The target is the pre-rRNA-processing protein TSR2 homolog from Pentapetalae, possibly a single domain of it, and its sequence is: MEPINVEKSRHGCLEQGISAVLSRWNGLEMAVQNQWGGRDSTRKAQQLSADILSWFSQSKAPPYVEDLENLLHERMLLSFNTDIEDGSIEEISNLNLECGRTIDDCT
The binder is a nanobody, a single antibody domain of 117 residues, numbered here straight along its chain, and its starting sequence is: QVQLVESGGGLVQAGGSLRLSCAASGITFSDVSMAWYRQDPGKQRALVARIYRNGPTLYDDSVKGRFTISRDNAKNTVHLQMNSLKPEDTAVYYCNAYDYYYKRDYWGQGTQVTVSS

Co-folded model of the target and the binder:
């Protein structure tokens, strides 16, 4: 059995965690189901997951939750023309940040 | 006093390139996110690109692959490299700095970008 690539395993684990958190976000689910981003709504939701993963990958220090909140808010507005004000952006941001903090548990 | 000064706008033919620059003073540059917004006549400003304090970038879908935002913390500057320009990119472009402590935006005066067919 070949050795497991630790960095590849951690990246896949973080990606799975981000996807799981976003799948619990009713605001995003509604945006995709009702095509508030147009015909590309599913692709735009996949892009949001990739943006969060890239954001973690580009960060050289522990990220600030406020930066992630801003990213989620701007992406929902830009991709889905949706201004979410029900407190869920903060909740989803904290859950995604927790994924980043616990990534070492994946190995 | 916070001051943001844009430069690099102008007239360019479709397919061409421009590089916008924004010099910041009166802020702790490493503690703010920097962005470029655009404004069309009669519309609200819309985010084009943002670069976060610790390096991550975010782009509007319409400019991904064509525009690149970058920052130079040593010179307190942010740049927007605009390649493969289209007539639809015509707008006034504004430099933005967001201060997370005061939750406040600072804005430049804007620079006109005009892309002719």

The structures we discuss are computer models, and each substitution's effect on binding is a prediction made by scoring those modelled interfaces; neither has been measured.

In the starting model, the nanobody sits against target helices and the loop that runs from S59 to Y64. Its CDR2 supplies most of the contacts. Binder R50 forms a salt bridge with target E74, and binder R53 forms one with target D67 while lying against target Y64. Between them, binder Y52 covers D67 and L71 and hydrogen-bonds to N70. Binder N54 hydrogen-bonds to S59 in the loop, and P56 rests on W55 and Q58. From CDR3, Y100 contacts E66 and D67. The framework adds a hydrogen bond from Y37 to E74, and also a blemish: K64 lies near target R75, which has the same charge. Each variant below changes one residue of the working design, meaning the best design so far.

The first variant carries Y52->T, in the middle of CDR2. It is predicted to be strongly deleterious, so the working design stays as it is. The tyrosine packs on target D67 and L71 and hydrogen-bonds to N70; with threonine, the model no longer gives a reliable placement. Threonine keeps a hydroxyl but has no aromatic ring, so the likely loss is the broad surface that covers the helix.

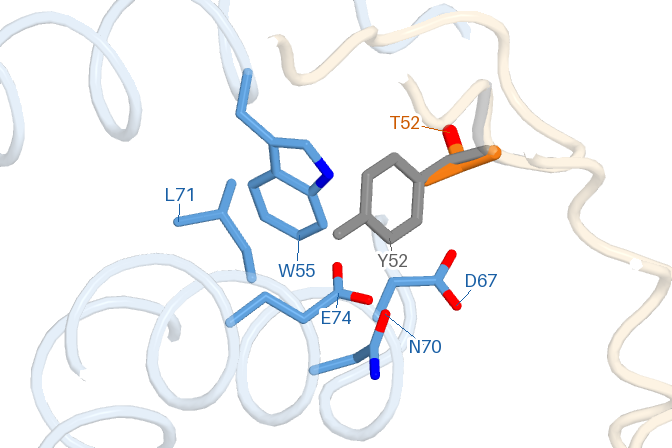
Close-up of Y52->T, with the variant laid onto the earlier design's pose: old side chain gray, new one orange, and target residues W55, D67, N70, L71 and E74 blue. In every panel, a dashed line is a polar contact in that particular model; the discussion ignores those that don't recur across predictions.

The next variant makes the substitution R53->F, also in CDR2. It is expected to hurt binding badly, and it is not kept. The arginine lies against target Y64 and pairs its positive charge with D67. Phenylalanine could still offer a surface to Y64, but it has no charge to give D67, and the complex loses its dependable pose. The missing charge is the probable reason.

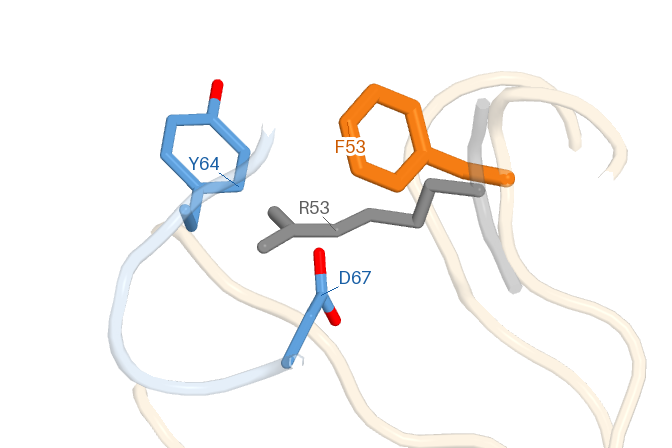
Close-up of R53->F beside target residues Y64 and D67.

One position along, the substitution is N54->D, a change of nearly identical size. It is predicted to be harmful, though not among the most severe losses, and the working design is unchanged. N54 hydrogen-bonds to target S59 and packs against it, whereas the aspartate variant has no trustworthy modelled interface. Since shape hardly changes, the new negative charge is the natural suspect: this part of the target already carries acidic residues such as D67.

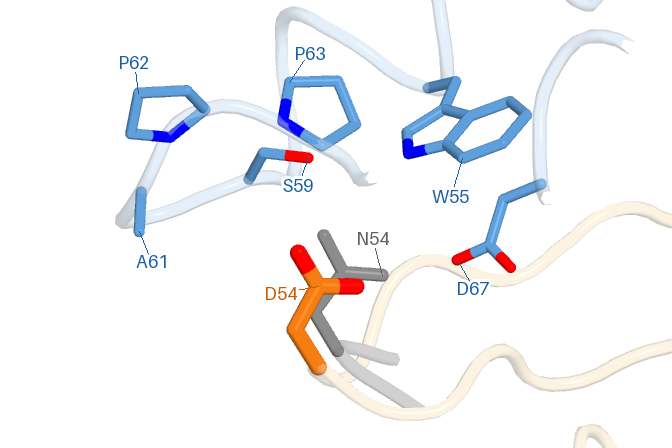
Close-up of N54->D with target residues W55, S59, A61, P62, P63 and D67.

We return to position 53 with R53->G, which removes the side chain altogether. This is predicted to impair binding, and the substitution is dropped. Gone are both the contact with target Y64 and the salt bridge to D67, and the model finds no firm placement. Glycine has nothing to put in their place, which probably accounts for the result.

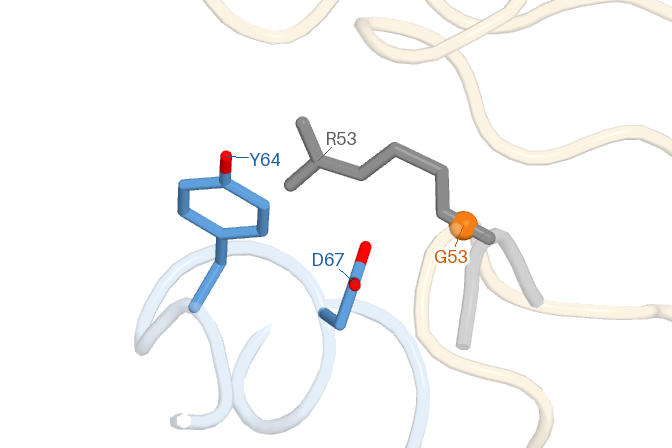
Close-up of R53->G with target residues Y64 and D67.

Now CDR3, where the variant carries Y100->H. It is predicted to be beneficial, and it becomes the working design. The tyrosine packs on target E66 and D67 and hydrogen-bonds to D67. The histidine keeps all of that, extends its packing to N70, and adds a side-chain hydrogen bond to the backbone of E66. Elsewhere, binder N54 loses its hydrogen bond to S59. A smaller, polar ring seems well suited to this polar, acidic patch.

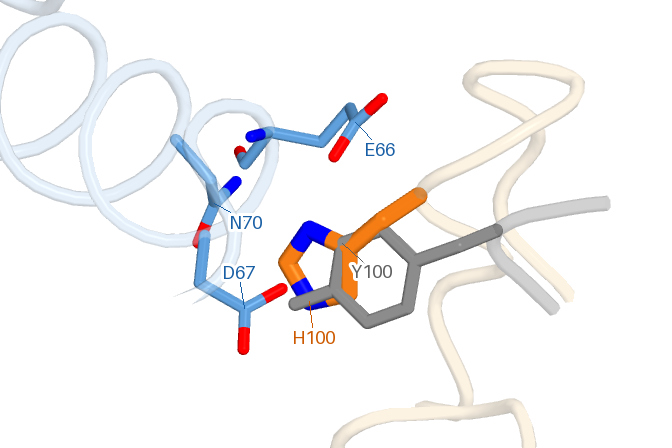
Close-up of Y100->H with target residues E66, D67 and N70.

With H100 in place, the next variant tries L58->Y, near the end of CDR2. It is predicted to be strongly harmful, and the working design holds. L58 makes only light contact with target D51, L71 and R75, yet the tyrosine variant has no convincing pose. Such slight contacts do not explain so large a loss; perhaps the bulkier, more polar side chain simply does not fit here.

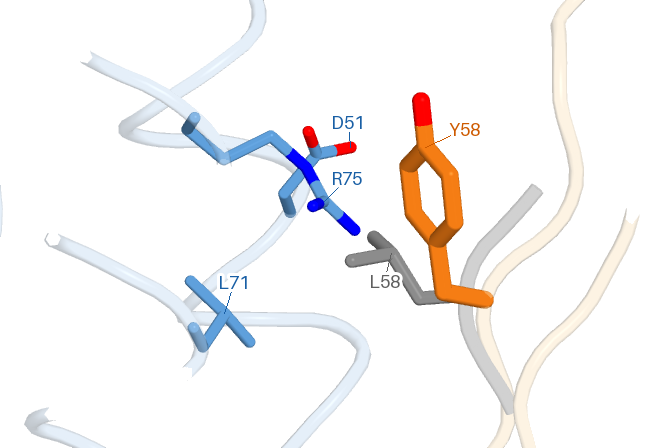
Close-up of L58->Y with target residues D51, L71 and R75.

Position 53 comes up again with R53->L. The substitution is expected to hurt a great deal, and it is not carried forward. As before, the arginine packs on target Y64 and forms a salt bridge with D67, and once it is replaced the modelled interface cannot be trusted. Leucine has bulk but no charge, so greasy surface alone does not appear to be enough beside D67.

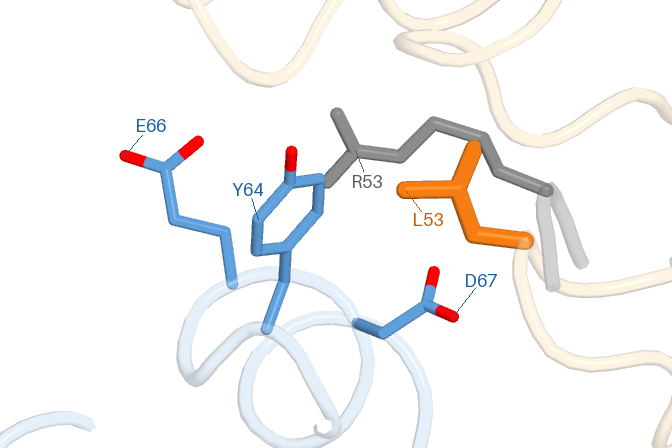
Close-up of R53->L with target residues Y64, E66 and D67.

The next variant returns to CDR3 with Y98->K. It is predicted to improve binding by a wide margin, and it becomes the working design. The direct contacts do not show why: tyrosine and lysine alike only graze target N70. The changes lie elsewhere. Binder R53 gains a salt bridge with E66 and N54 regains its hydrogen bond to S59, while R50 loses a hydrogen bond to N70 and H100 loses the one to D67. An added positive charge near an acidic surface may help, but that remains a guess.

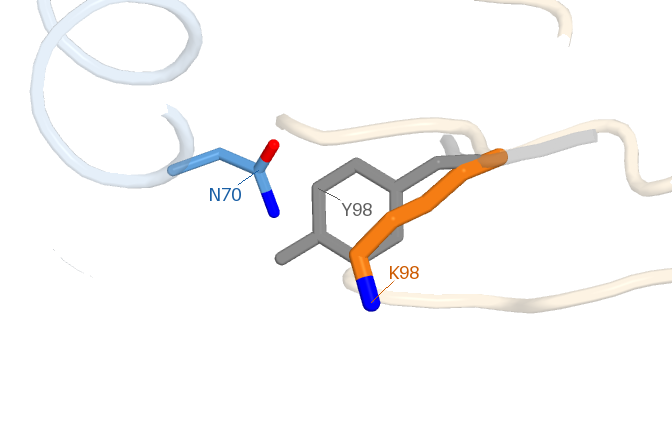
Close-up of Y98->K with target residue N70.

Because the working design has changed, R53->G can be tried in a new setting. It is predicted to be strongly deleterious, and K98 and H100 go forward without it. R53 now forms salt bridges with both target E66 and D67 as well as packing on Y64, and with glycine no dependable placement remains. The arginine has more to lose here than it did in the earlier glycine variant, which fits the heavier penalty.

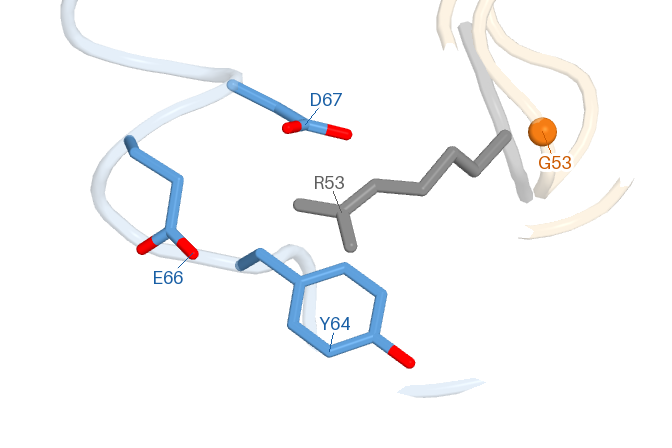
Close-up of R53->G, with the variant laid onto the earlier design's pose, and target residues Y64, E66 and D67.

Next comes Y52->G, at the center of CDR2. It is predicted to impair binding severely, so the tyrosine stays. In the current model Y52 packs on target D67, N70 and L71, and its side chain hydrogen-bonds to N70 and to the backbone of L71. Glycine can do none of this with a side chain, and the modelled complex becomes unreliable. The simplest reading is that the interface loses its central ring.

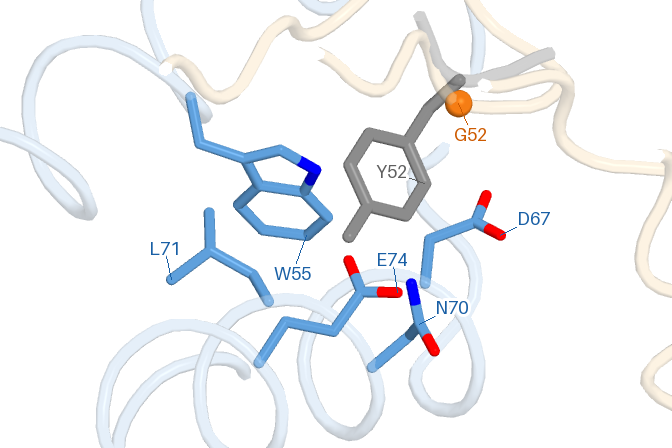
Close-up of Y52->G with target residues W55, D67, N70, L71 and E74.

At position 53 the next substitution is R53->V. It, too, is expected to be very harmful, and the working design is unchanged. This time the model does show what remains: V53 makes only slight contact with target D67, and both salt bridges and the packing on Y64 are gone. The neighboring binder residue Y52 also loses its packing on N70 and its hydrogen bonds to N70 and the L71 backbone. A short, uncharged side chain seems unable to hold this edge of the interface.

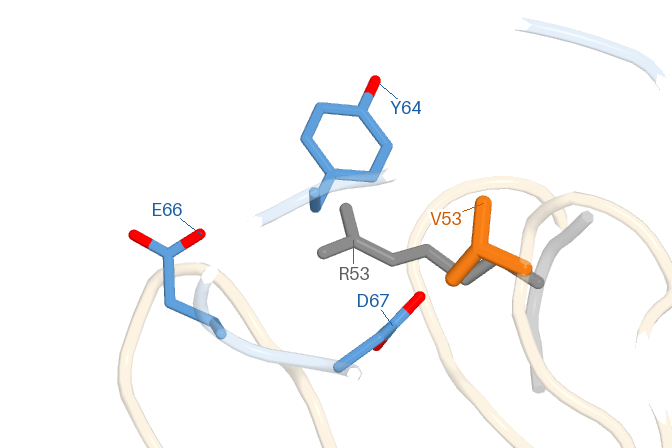
Close-up of R53->V with target residues Y64, E66 and D67.

The next variant enlarges a CDR3 ring with Y101->W. It is predicted to be deleterious, and it is set aside. Yet the listed contact grows: Y101 only brushes target E66, whereas W101 packs on it. The contacts therefore leave this result unexplained, a useful reminder that more contact does not guarantee a better prediction.

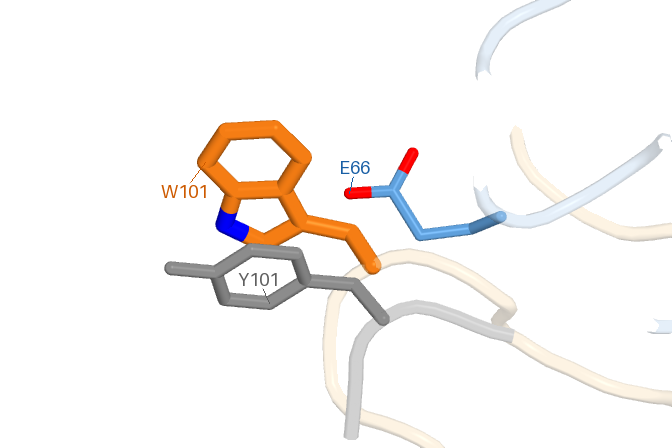
Close-up of Y101->W with target residue E66.

Back in CDR2, the substitution is L58->H. It is predicted to be severely harmful, and leucine is retained. In the current working design L58 packs on target E74 and L78, a firmer contact than it had at the start; with histidine the pose is no longer credible. A polar ring is probably a poor replacement for a compact greasy side chain beside L78.

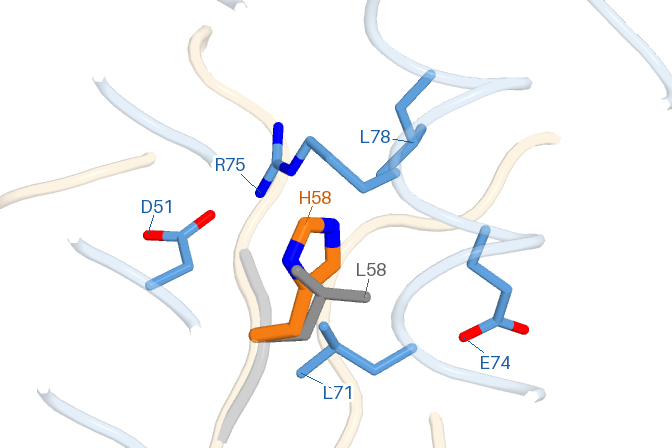
Close-up of L58->H, with the variant laid onto the earlier design's pose, and target residues D51, L71, E74, R75 and L78.

The other CDR2 arginine is tested with R50->V. The change is expected to hurt badly, and it is rejected. R50 packs on target E74 and forms a salt bridge with it, and valine leaves the model without a stable answer. Valine is shorter and carries no charge, so E74 probably loses its partner.

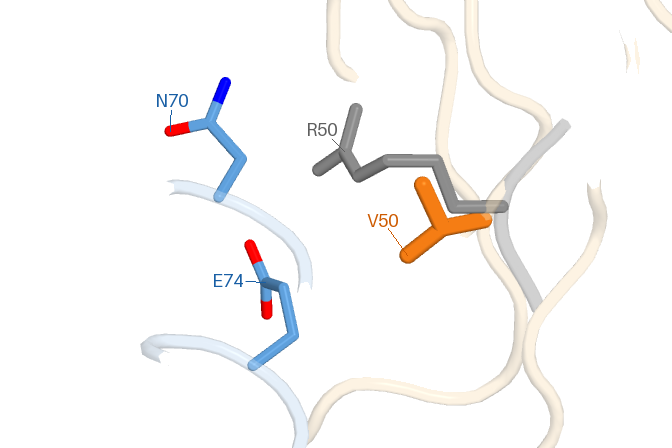
Close-up of R50->V with target residues N70 and E74.

At position 54 the next substitution is N54->I. It is predicted to be strongly deleterious, and the asparagine remains. N54 hydrogen-bonds to target S59; isoleucine's side chain cannot form hydrogen bonds, and no confident interface is modelled. Loss of polarity is the likely cause.

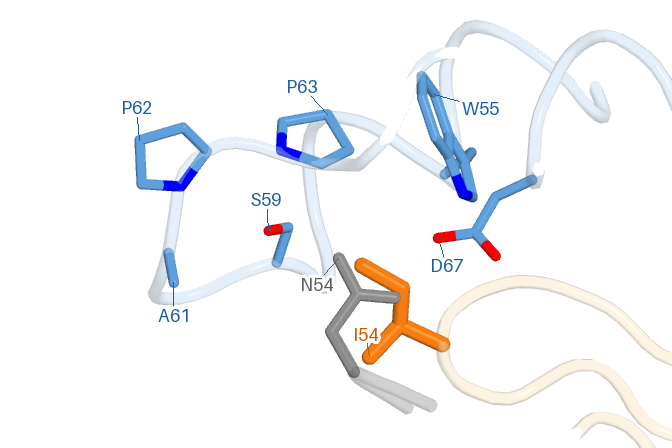
Close-up of N54->I with target residues W55, S59, A61, P62, P63 and D67.

The last variant stays at this position with N54->Q, which keeps the amide and lengthens the side chain. It is predicted to be helpful, and it joins the working design. The hydrogen bond to S59 gives way to side-chain hydrogen bonds to the backbone of target P62 and Y64, with packing on Y64. Elsewhere, binder D61 gains a salt bridge with K44 and H100 packs on D67 again, while the backbone hydrogen bond from T57 to Q58 is lost. The extra reach, without added charge, plausibly suits this loop.

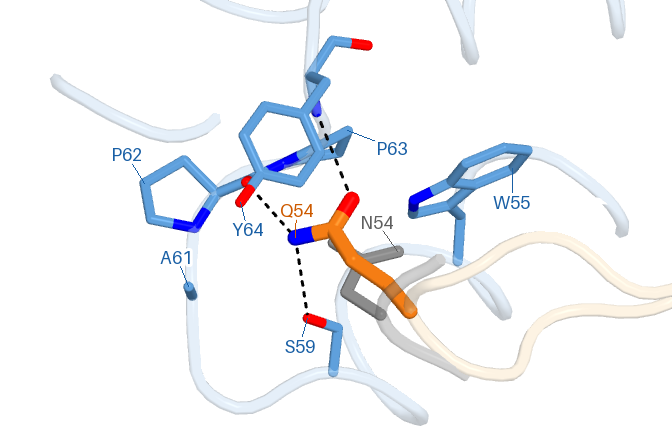
Close-up of N54->Q with target residues W55, S59, A61, P62, P63 and Y64.

The best design overall is this last one, which combines Y100->H, Y98->K and N54->Q and is predicted to be far better than the start; its sequence is: QVQLVESGGGLVQAGGSLRLSCAASGITFSDVSMAWYRQDPGKQRALVARIYRQGPTLYDDSVKGRFTISRDNAKNTVHLQMNSLKPEDTAVYYCNAKDHYYKRDYWGQGTQVTVSS

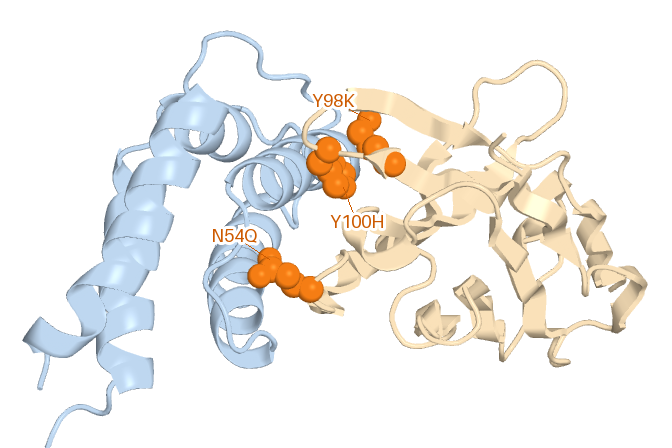
The whole final complex, with the target pale blue, the binder pale orange, and the side chains that differ from the start shown as orange spheres.

What, then, do the predictions favor against this target? Its acidic helix residues want positive charge from CDR2. Arginine at 53 answers E66 and D67, and glycine, valine, leucine and phenylalanine all fare worse there; arginine at 50 answers E74, though only valine was tried in its place. Between them, position 52 favors tyrosine, which combines a broad ring with hydrogen bonding; threonine and glycine are both poor substitutes. Position 58 favors leucine against L71, E74 and L78, and the polar rings of tyrosine and histidine are best avoided. Position 54, facing the S59 to Y64 loop, favors an uncharged amide, with glutamine ahead of asparagine and both aspartate and isoleucine predicted to hurt. In CDR3, histidine is preferred to tyrosine at 100, and tyrosine to tryptophan at 101, for reasons the contacts do not reveal. Lysine at 98 carries a large predicted gain, but its cause is uncertain, so it is safer to borrow the substitution than to build a rule on it.